Engineer: A phenylalanine ringed by charged side chains marks this helical site on a HigB family toxin, from a type II toxin-antitoxin system of Alphaproteobacteria. The binder is a nanobody, numbered sequentially along its chain.

Target: MRIIARNTITDFAANHPETRAPLEHWFRITKAAEWNTPQEVLASFSKSKVLNAERVRFEIGGGDYRLIAAFDFRRKIVFIKFIGTHAEYDRIDALTVSKH

Starting nanobody: EVQLVESGGGVVQPGGSLRLSCAASGFTLGDNAMYWYRQAAGIERELIASITSRGGTYYVKSVKGRFTISRDNSENTMYLQMNSLRAEDTGLYYCAKYELYDVPTGGYLAPYQDYWGQGTLVTVSS

Predicted starting complex, target first:
Amino acid sequence: MRIIARNTITDFAANHPETRAPLEHWFRITKAAEWNTPQEVLASFSKSKVLNAERVRFEIGGGDYRLIAAFDFRRKIVFIKFIGTHAEYDRIDALTVSKH
Amino acid sequence: EVQLVESGGGVVQPGGSLRLSCAASGFTLGDNAMYWYRQAAGIERELIASITSRGGTYYVKSVKGRFTISRDNSENTMYLQMNSLRAEDTGLYYCAKYELYDVPTGGYLAPYQDYWGQGTLVTVSS
């Protein structure tokens, strides 16, 4: 999958150094993947949650952090819409958030 | 070519202050997450502070309240203001750039790389 935008990852990891390794793991797996459906994403990330036809929420760093991605499965593109703490995630609308 | 050059190190008494500089070339410093590391003799490099592309900052507990990371985008330079220096702050100080690569399909290279310079020595002696 092509991932947009990588600076969302690097900025979050800069402010949360403990997330660097798990975010790099997520990036490597997602970049290598050729997913066609949200259900295929769950096979690679079993603790993720399908939010709708395009959006999946991921757990990062043992569940302390959340990542939301929107998928274009036809074009093999992934848009990172949110990375934050569990508490920050509880305050946003997961279906509409777009933090760039 | 990405290049980082640290400067501003020296010898200072406990309680003193120093300002380190990290001059960047080959990329726009203000568009990137940037780091300060230090290395004491016989110890691995440790992260001490960071600044995001949007200006958010992070400090490890041992330097928080004493050190301030900042940048001047017109000079493509990052700074570390170090106040209330202690003997345990002695070491070689490095600035670093963290990068993730969006490599083409079929790439097997690591998806990230750190860039850093040669370092600048800070000595806090009584």

Analyst: All structures and binding outcomes here are computed rather than measured.

Engineer: Round one is p.Ser53Thr in CDR2, where the binder's serine hydrogen-bonds to target Asp11 through backbone and side chain. Is it worth synthesizing for tighter binding?

Analyst: Probably not; predicted binding looks unchanged. Threonine keeps both bonds and adds packing against Asp11, apparently too little to matter. The starting design remains the running best.

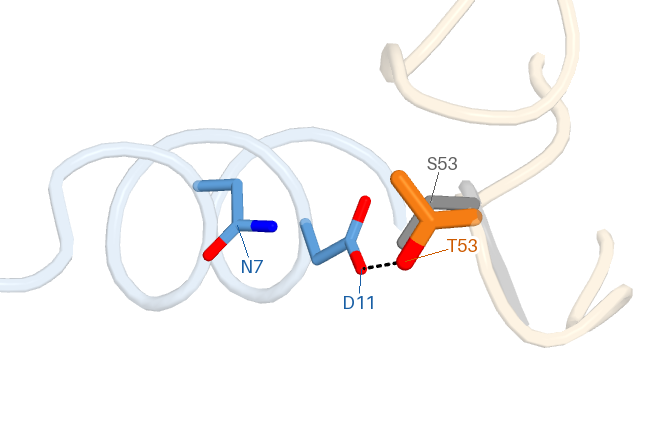
Binder p.Ser53Thr beside target Asn7 and Asp11, with the old side chain gray, the new one orange and target residues blue. Here and below, any dashes link polar atoms that lie close in one sampled model; the description keeps to bonds found in a majority of the models.

Engineer: Round two combines p.Ser53Thr with p.Tyr98Trp and p.Val103Lys in CDR3. Tyr98 lies against target Thr10, Arg20 and Glu24, hydrogen-bonding to the last; Val103's backbone bonds to target Lys31. Tighter, looser or the same?

Analyst: Tighter, as modelled, and all three replacements enter the running best. Trp98 keeps tyrosine's contacts and adds target Ile9 and Ala13, Thr53 behaves as before, and Lys103 only grazes Lys31. The larger ring may fill the space between the helices better, though its contribution is not isolated.

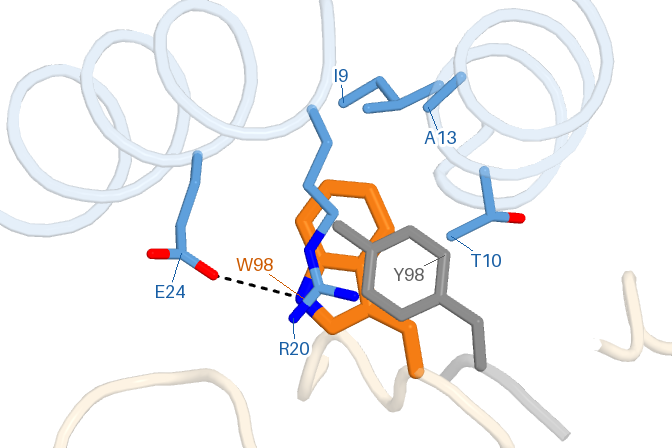
Binder p.Tyr98Trp among target Ile9, Thr10, Ala13, Arg20 and Glu24.

Engineer: Next come p.Ser50His, p.Asp102Met and p.Pro111Tyr. Ser50 bonds to target Ala14's backbone, Asp102 engages target Arg2, Arg6 and Lys31, and Pro111 rests on target Phe27, Arg28 and Lys31. Characterise the outcome.

Analyst: Severely impaired predicted binding, with no reliable placement of the nanobody. Larger side chains may crowd these close contacts, but no single culprit emerges.

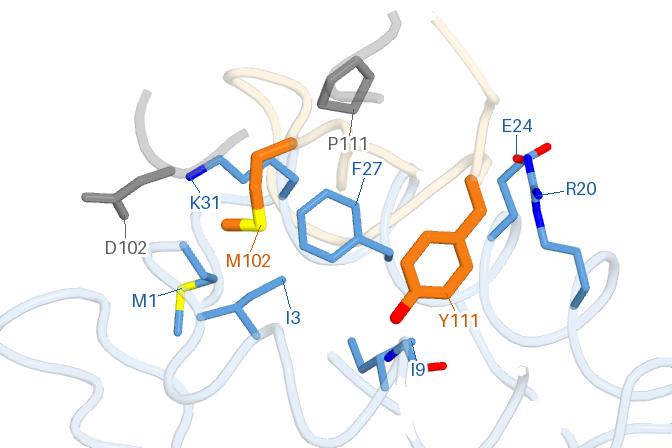
Binder p.Asp102Met and p.Pro111Tyr overlaid on the earlier pose, with target Met1, Ile3, Phe27 and Lys31.

Engineer: Take p.Gly56Arg, p.Trp98Leu and p.Tyr112Trp. Gly56 skims target Asn15, Trp98 spans both helices, and Tyr112 leans on target Glu24. Would this variant outcompete the running best?

Analyst: No, it is predicted to lose badly. Its pose is too uncertain to read contacts from. Leucine lacks tryptophan's broad ring and hydrogen-bond donor, which is one possible cause.

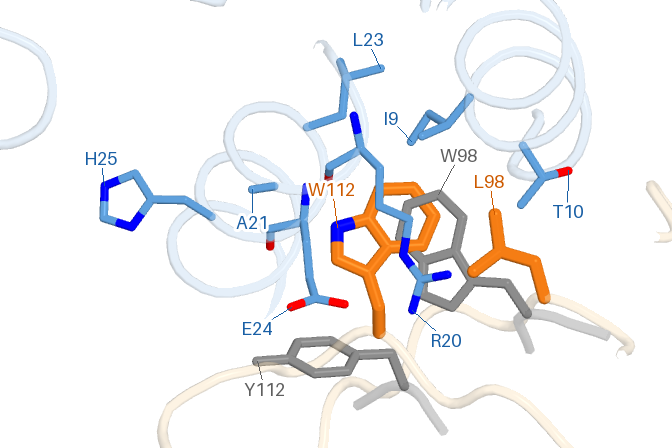
Binder p.Tyr112Trp and p.Trp98Leu overlaid on the earlier pose, near target Thr10, Arg20 and Glu24.

Engineer: Round five has p.Tyr35Phe, p.Ser50Gly and p.Asp102Thr. Tyr35 and Ser50 bond to the target backbone at Thr10 and Ala14 respectively, and Asp102 forms a salt bridge with target Arg2. Worth making?

Analyst: No, it is expected to bind far worse, and no dependable pose emerges. Removing two hydroxyls and a charge plausibly costs several polar anchors at once.

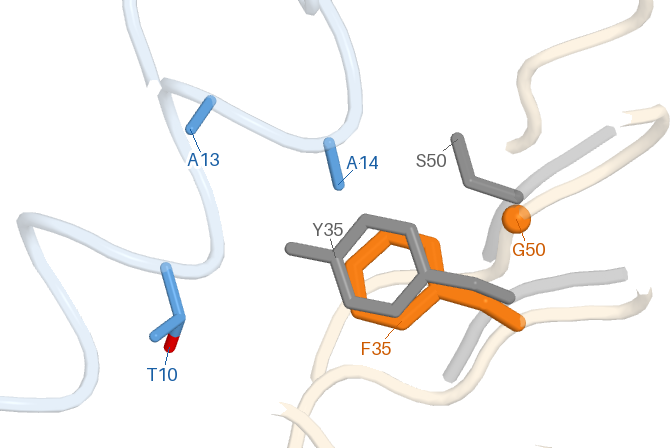
Binder p.Tyr35Phe and p.Ser50Gly beside target Thr10, Ala13 and Ala14.

Engineer: Now p.Arg54Glu, p.Trp98Lys and p.Leu100Tyr. Arg54 brushes target Asp11 and His100, Trp98 bridges the helices, and binder Leu100 nestles among target Arg6, Ile9, Thr10 and Phe27. Your verdict?

Analyst: Much looser in the prediction, with the binding geometry unresolved. Putting a charge and a hydroxyl against partly nonpolar surface could be costly, though the three effects cannot be separated.

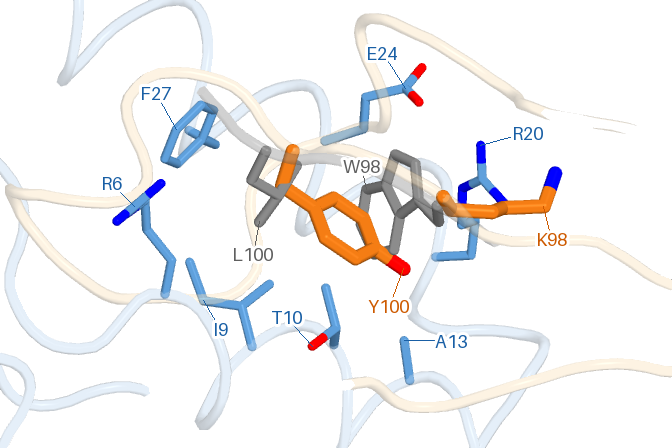
Binder p.Leu100Tyr and p.Trp98Lys overlaid on the earlier pose, among target Ile9, Thr10, Glu24 and Phe27.

Engineer: Round seven is p.Leu100Phe alone. Besides that packing, the leucine has a backbone hydrogen bond to target Arg6. How would you characterise binding?

Analyst: Greatly impaired, as computed. Phe100 adds target Glu24 but loses the backbone bond. Binder Trp98 loses its Ile9 contact and Glu24 bond, while binder Tyr112 gains a bond to Glu24. The ring may be hard to accommodate in the loop as it stands.

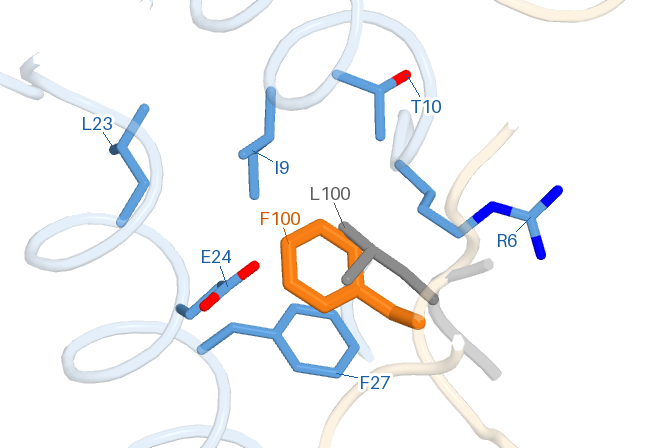
Binder p.Leu100Phe among target Arg6, Ile9, Glu24 and Phe27.

Engineer: With p.Tyr112Ser, the binder gives up a ring resting on target Glu24. Would it beat the running best?

Analyst: Plausibly not; the predictions look evenly matched. Ser112 hydrogen-bonds to Glu24, but Trp98's bond to that residue and Asp102's bridge to target Arg2 disappear. Gains and losses may cancel, and the replacement is not kept.

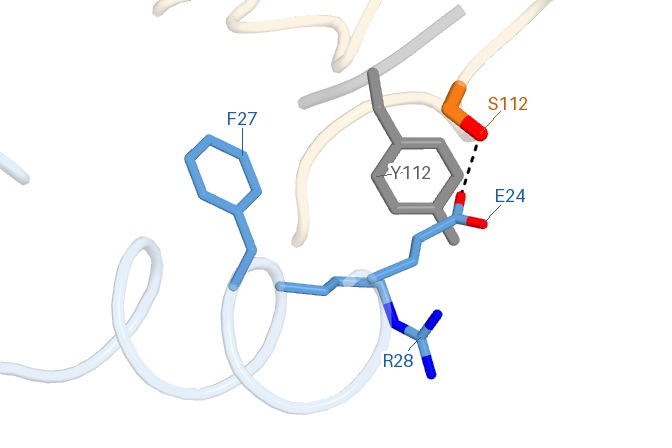
Binder p.Tyr112Ser near target Glu24, Phe27 and Arg28.

Engineer: Round nine joins p.Ala33Val, p.Trp98Ile and p.Tyr112Ser. Ala33 touches target Thr10, Tyr112 touches target Glu24, and Trp98 meets both. Is synthesis worthwhile?

Analyst: No, predicted binding is far weaker, without a trustworthy pose. Serine alone is tolerated, so suspicion falls on the branched valine and isoleucine, or on the combination.

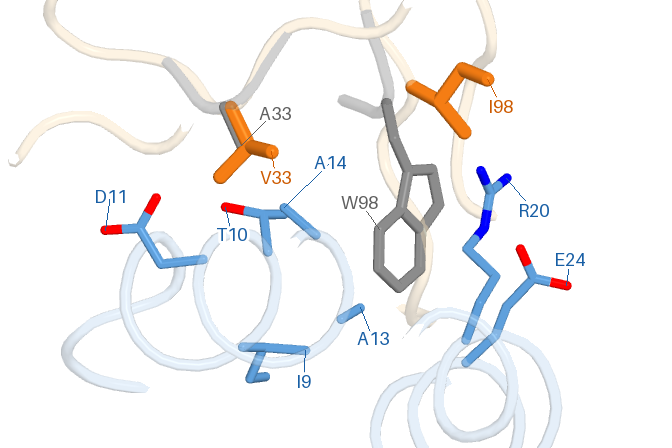
Binder p.Trp98Ile and p.Ala33Val overlaid on the earlier pose, near target Thr10, Ala14 and Glu24.

Engineer: Then p.Tyr101Thr, replacing a tyrosine in faint contact with target Arg6, Phe27 and Lys31. Tighter, looser or the same?

Analyst: The same, as modelled, so the running best stands. Thr101's backbone bonds to Arg6, and binder Asp102 moves its salt bridge from target Arg2 to Arg6. The ring seems dispensable.

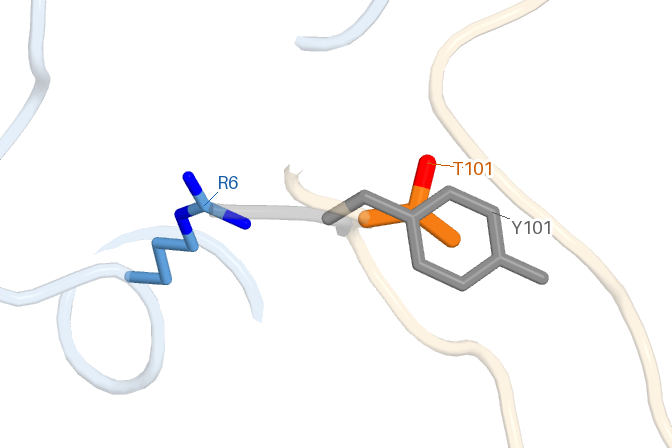
Binder p.Tyr101Thr beside target Arg6.

Engineer: Round eleven groups p.Leu100Phe, p.Tyr101Thr and p.Pro111Ile. Leu100 sits among target Arg6, Ile9, Thr10 and Phe27, Tyr101 is peripheral, and Pro111 covers target Phe27, Arg28 and Lys31. Characterise the outcome.

Analyst: Improved predicted binding, making this the running best. Phe100 again reaches target Glu24, Thr101 makes only glancing contact, and Ile111 lies on Phe27 and Arg28. Binder Asp102 gains salt bridges to Arg6 and Lys31, while Trp98 leaves target Ile9 and Ala13. Since phenylalanine alone hurts and threonine alone is neutral, context matters. Perhaps replacing the rigid proline lets the loop accommodate the ring, but no variant isolates that change.

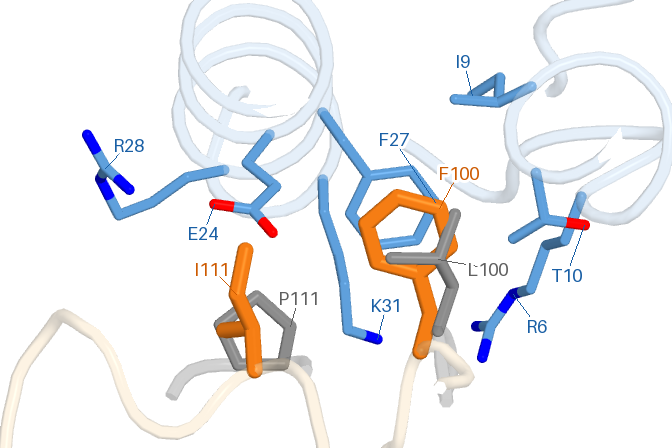
Binder p.Leu100Phe and p.Pro111Ile with target Arg6, Glu24, Phe27 and Arg28.

Engineer: Consider p.Trp98Gly, removing the side chain that now covers target Thr10, Arg20 and Glu24. Would it outcompete the running best?

Analyst: No, it is expected to lose by a wide margin. Glycine scarcely reaches Thr10, the nanobody shifts, and its Asp102 loses the bridge to target Arg6. Tryptophan's bulk probably supplies packing and holds the loop in position.

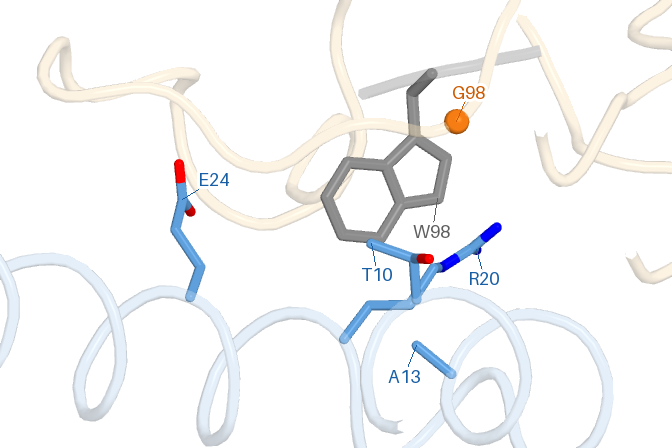
Binder p.Trp98Gly opposite target Thr10, Ala13, Arg20 and Glu24.

Engineer: Round thirteen brings p.Ala33Asn, p.Tyr108Trp and p.Tyr112Asn. Ala33 lightly touches target Thr10, Asp11 and Ala14, Tyr108 has no consistent partner, and Tyr112 rests on target Glu24. Worth synthesizing?

Analyst: No, computed binding is much worse, and the nanobody has no credible placement. Asparagine might crowd the space around binder position 33, but the contacts cannot settle the cause.

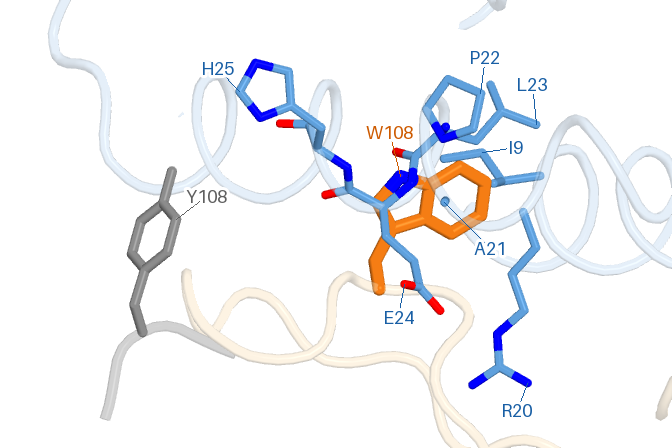
Binder p.Tyr108Trp overlaid on the earlier pose, with target Arg20, Ala21, Glu24 and His25.

Engineer: Now p.Tyr112Ser on the current running best, where the tyrosine still lies against target Glu24. Your verdict?

Analyst: Tighter, by prediction, and it is carried forward. Ser112 hydrogen-bonds to Glu24, and binder Phe100 gains a backbone bond to target Arg6. This replacement is neutral in round eight, so the small hydroxyl side chain may suit the remodelled loop specifically.

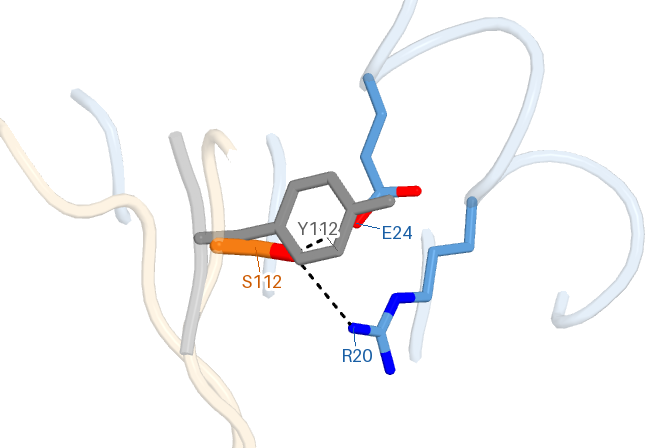
Binder p.Tyr112Ser beside target Arg20 and Glu24.

Engineer: Next are p.Leu29Ile, p.Trp98Ile and p.Pro104Val. Only Trp98 contacts the target steadily, at Thr10, Arg20 and Glu24. How does binding fare?

Analyst: It is predicted to be heavily impaired. Ile98 retains only Arg20, and binder Thr101 and Asp102 lose links to target Lys31 and Arg6 respectively. Losing the ring is the likeliest cause, although the other replacements could alter loop shape.

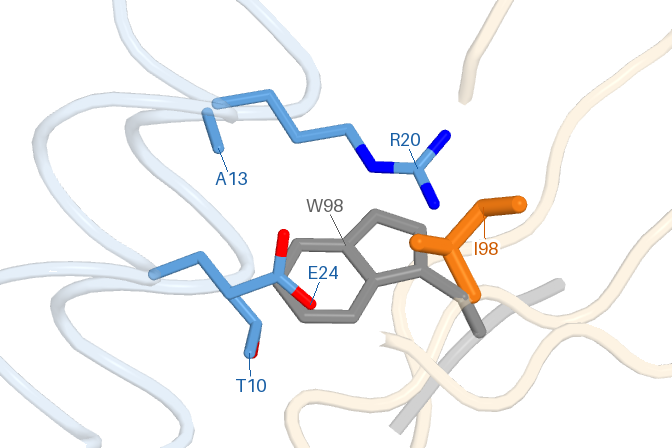
Binder p.Trp98Ile among target Thr10, Ala13, Arg20 and Glu24.

Engineer: Round sixteen is p.Thr52Leu, p.Phe100Pro and p.Ser112Phe. Thr52 touches target Asp11, Phe100 reaches from target Arg6 across to Phe27, and Ser112 bonds to target Glu24. Would this displace the running best?

Analyst: No, it falls far behind in predicted binding. In a shifted pose, Leu52 meets target Asn15, Pro100 keeps only target Thr10, and Phe112 covers target Thr10, Arg20 and Glu24. Binder Ser50 loses its hold on target Ala14. Proline's smaller, rigid ring and the added bulk at 112 may together unseat the loop.

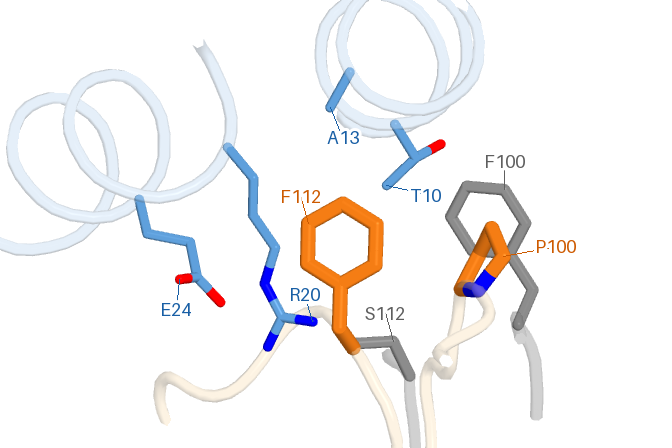
Binder p.Phe100Pro and p.Ser112Phe near target Thr10, Arg20 and Glu24, with the old binder overlaid on the new pose.

Engineer: What about p.Thr52Lys, replacing the threonine against target Asp11? Is it worth making?

Analyst: No, it is expected to bind worse. Lys52 touches target Asp11 and Asn15 but forms no salt bridge, and binder Phe100 loses its backbone bond to target Arg6. A long, charged side chain may disturb the fit without paying for itself.

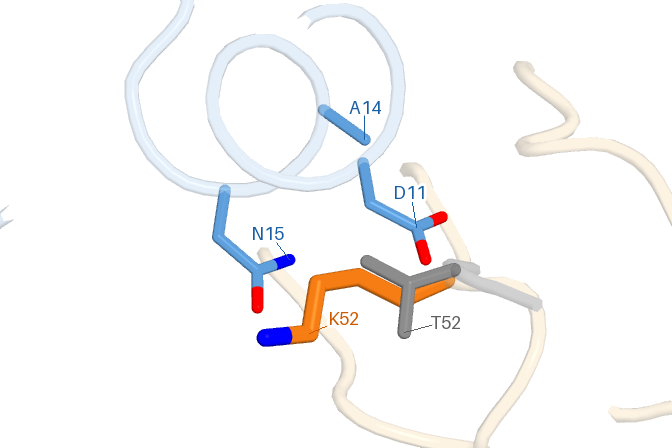
Binder p.Thr52Lys beside target Asp11, Ala14 and Asn15.

Engineer: Round eighteen combines p.Thr52Asn, p.Arg54Leu and p.Trp98Glu. Thr52 rests on target Asp11, Arg54 grazes target Asp11 and His100, and Trp98 covers target Thr10, Arg20 and Glu24. Tighter, looser or the same?

Analyst: Far looser, as modelled. Asn52 hydrogen-bonds to target Asp11 and Asn15, Leu54 hardly reaches Asp11, and Glu98 forms a salt bridge with Arg20. Yet the pose moves, and binder Ile111 leaves target Glu24 and Arg28. The new polar links apparently cannot make up for lost packing.

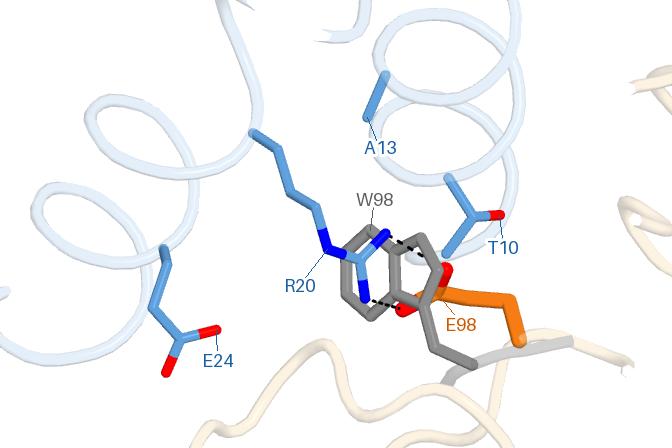
Binder p.Trp98Glu among target Thr10, Ala13, Arg20 and Glu24.

Engineer: Which design is best overall?

Analyst: The one from round fourteen, carrying p.Ser53Thr, p.Tyr98Trp, p.Leu100Phe, p.Tyr101Thr, p.Val103Lys, p.Pro111Ile and p.Tyr112Ser. Its interface is confidently modelled, and its predicted binding is far better than the start's.

Its sequence: EVQLVESGGGVVQPGGSLRLSCAASGFTLGDNAMYWYRQAAGIERELIASITTRGGTYYVKSVKGRFTISRDNSENTMYLQMNSLRAEDTGLYYCAKWEFTDKPTGGYLAISQDYWGQGTLVTVSS

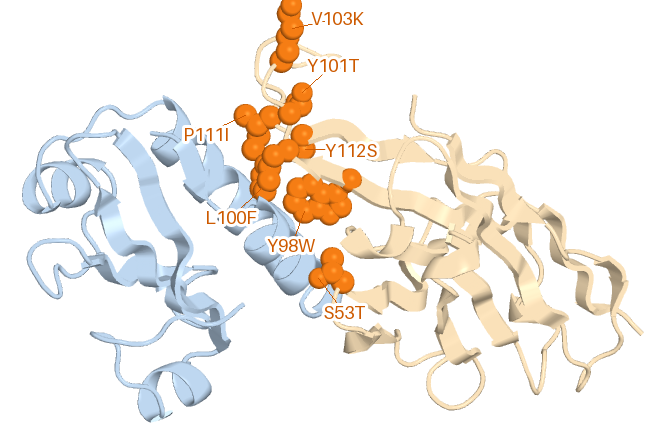
The whole final complex, with the target pale blue, the binder pale orange and side chains that differ from the start as orange spheres.

Engineer: What does this target want from a binder?

Analyst: The predictions favor a nonpolar CDR3 core across the two helices: Trp98 on target Thr10, Arg20 and Glu24, with Phe100 and Ile111 against target Phe27. Phe100 is favored only in the company of Thr101 and Ile111, and Ser112's benefit appears in that same setting. Around this core, acidic binder residues meet basic target ones, Asp102 pairing with Arg6 and Lys31, and Asp114 with Arg20.

Beyond CDR3, the favored design uses small hydroxyl side chains, Ser50, Thr52 and Thr53, along target Asp11 and Ala14, while Tyr35, Leu47 and Tyr58 cover target Ala14, Asn15 and Pro17. The predictions argue against lysine at binder position 52 and, less certainly because they come with other changes, proline at 100 or removing the hydroxyls at 35 and 50. Above all they favor keeping Trp98, since every variant that replaces it is predicted to bind far worse.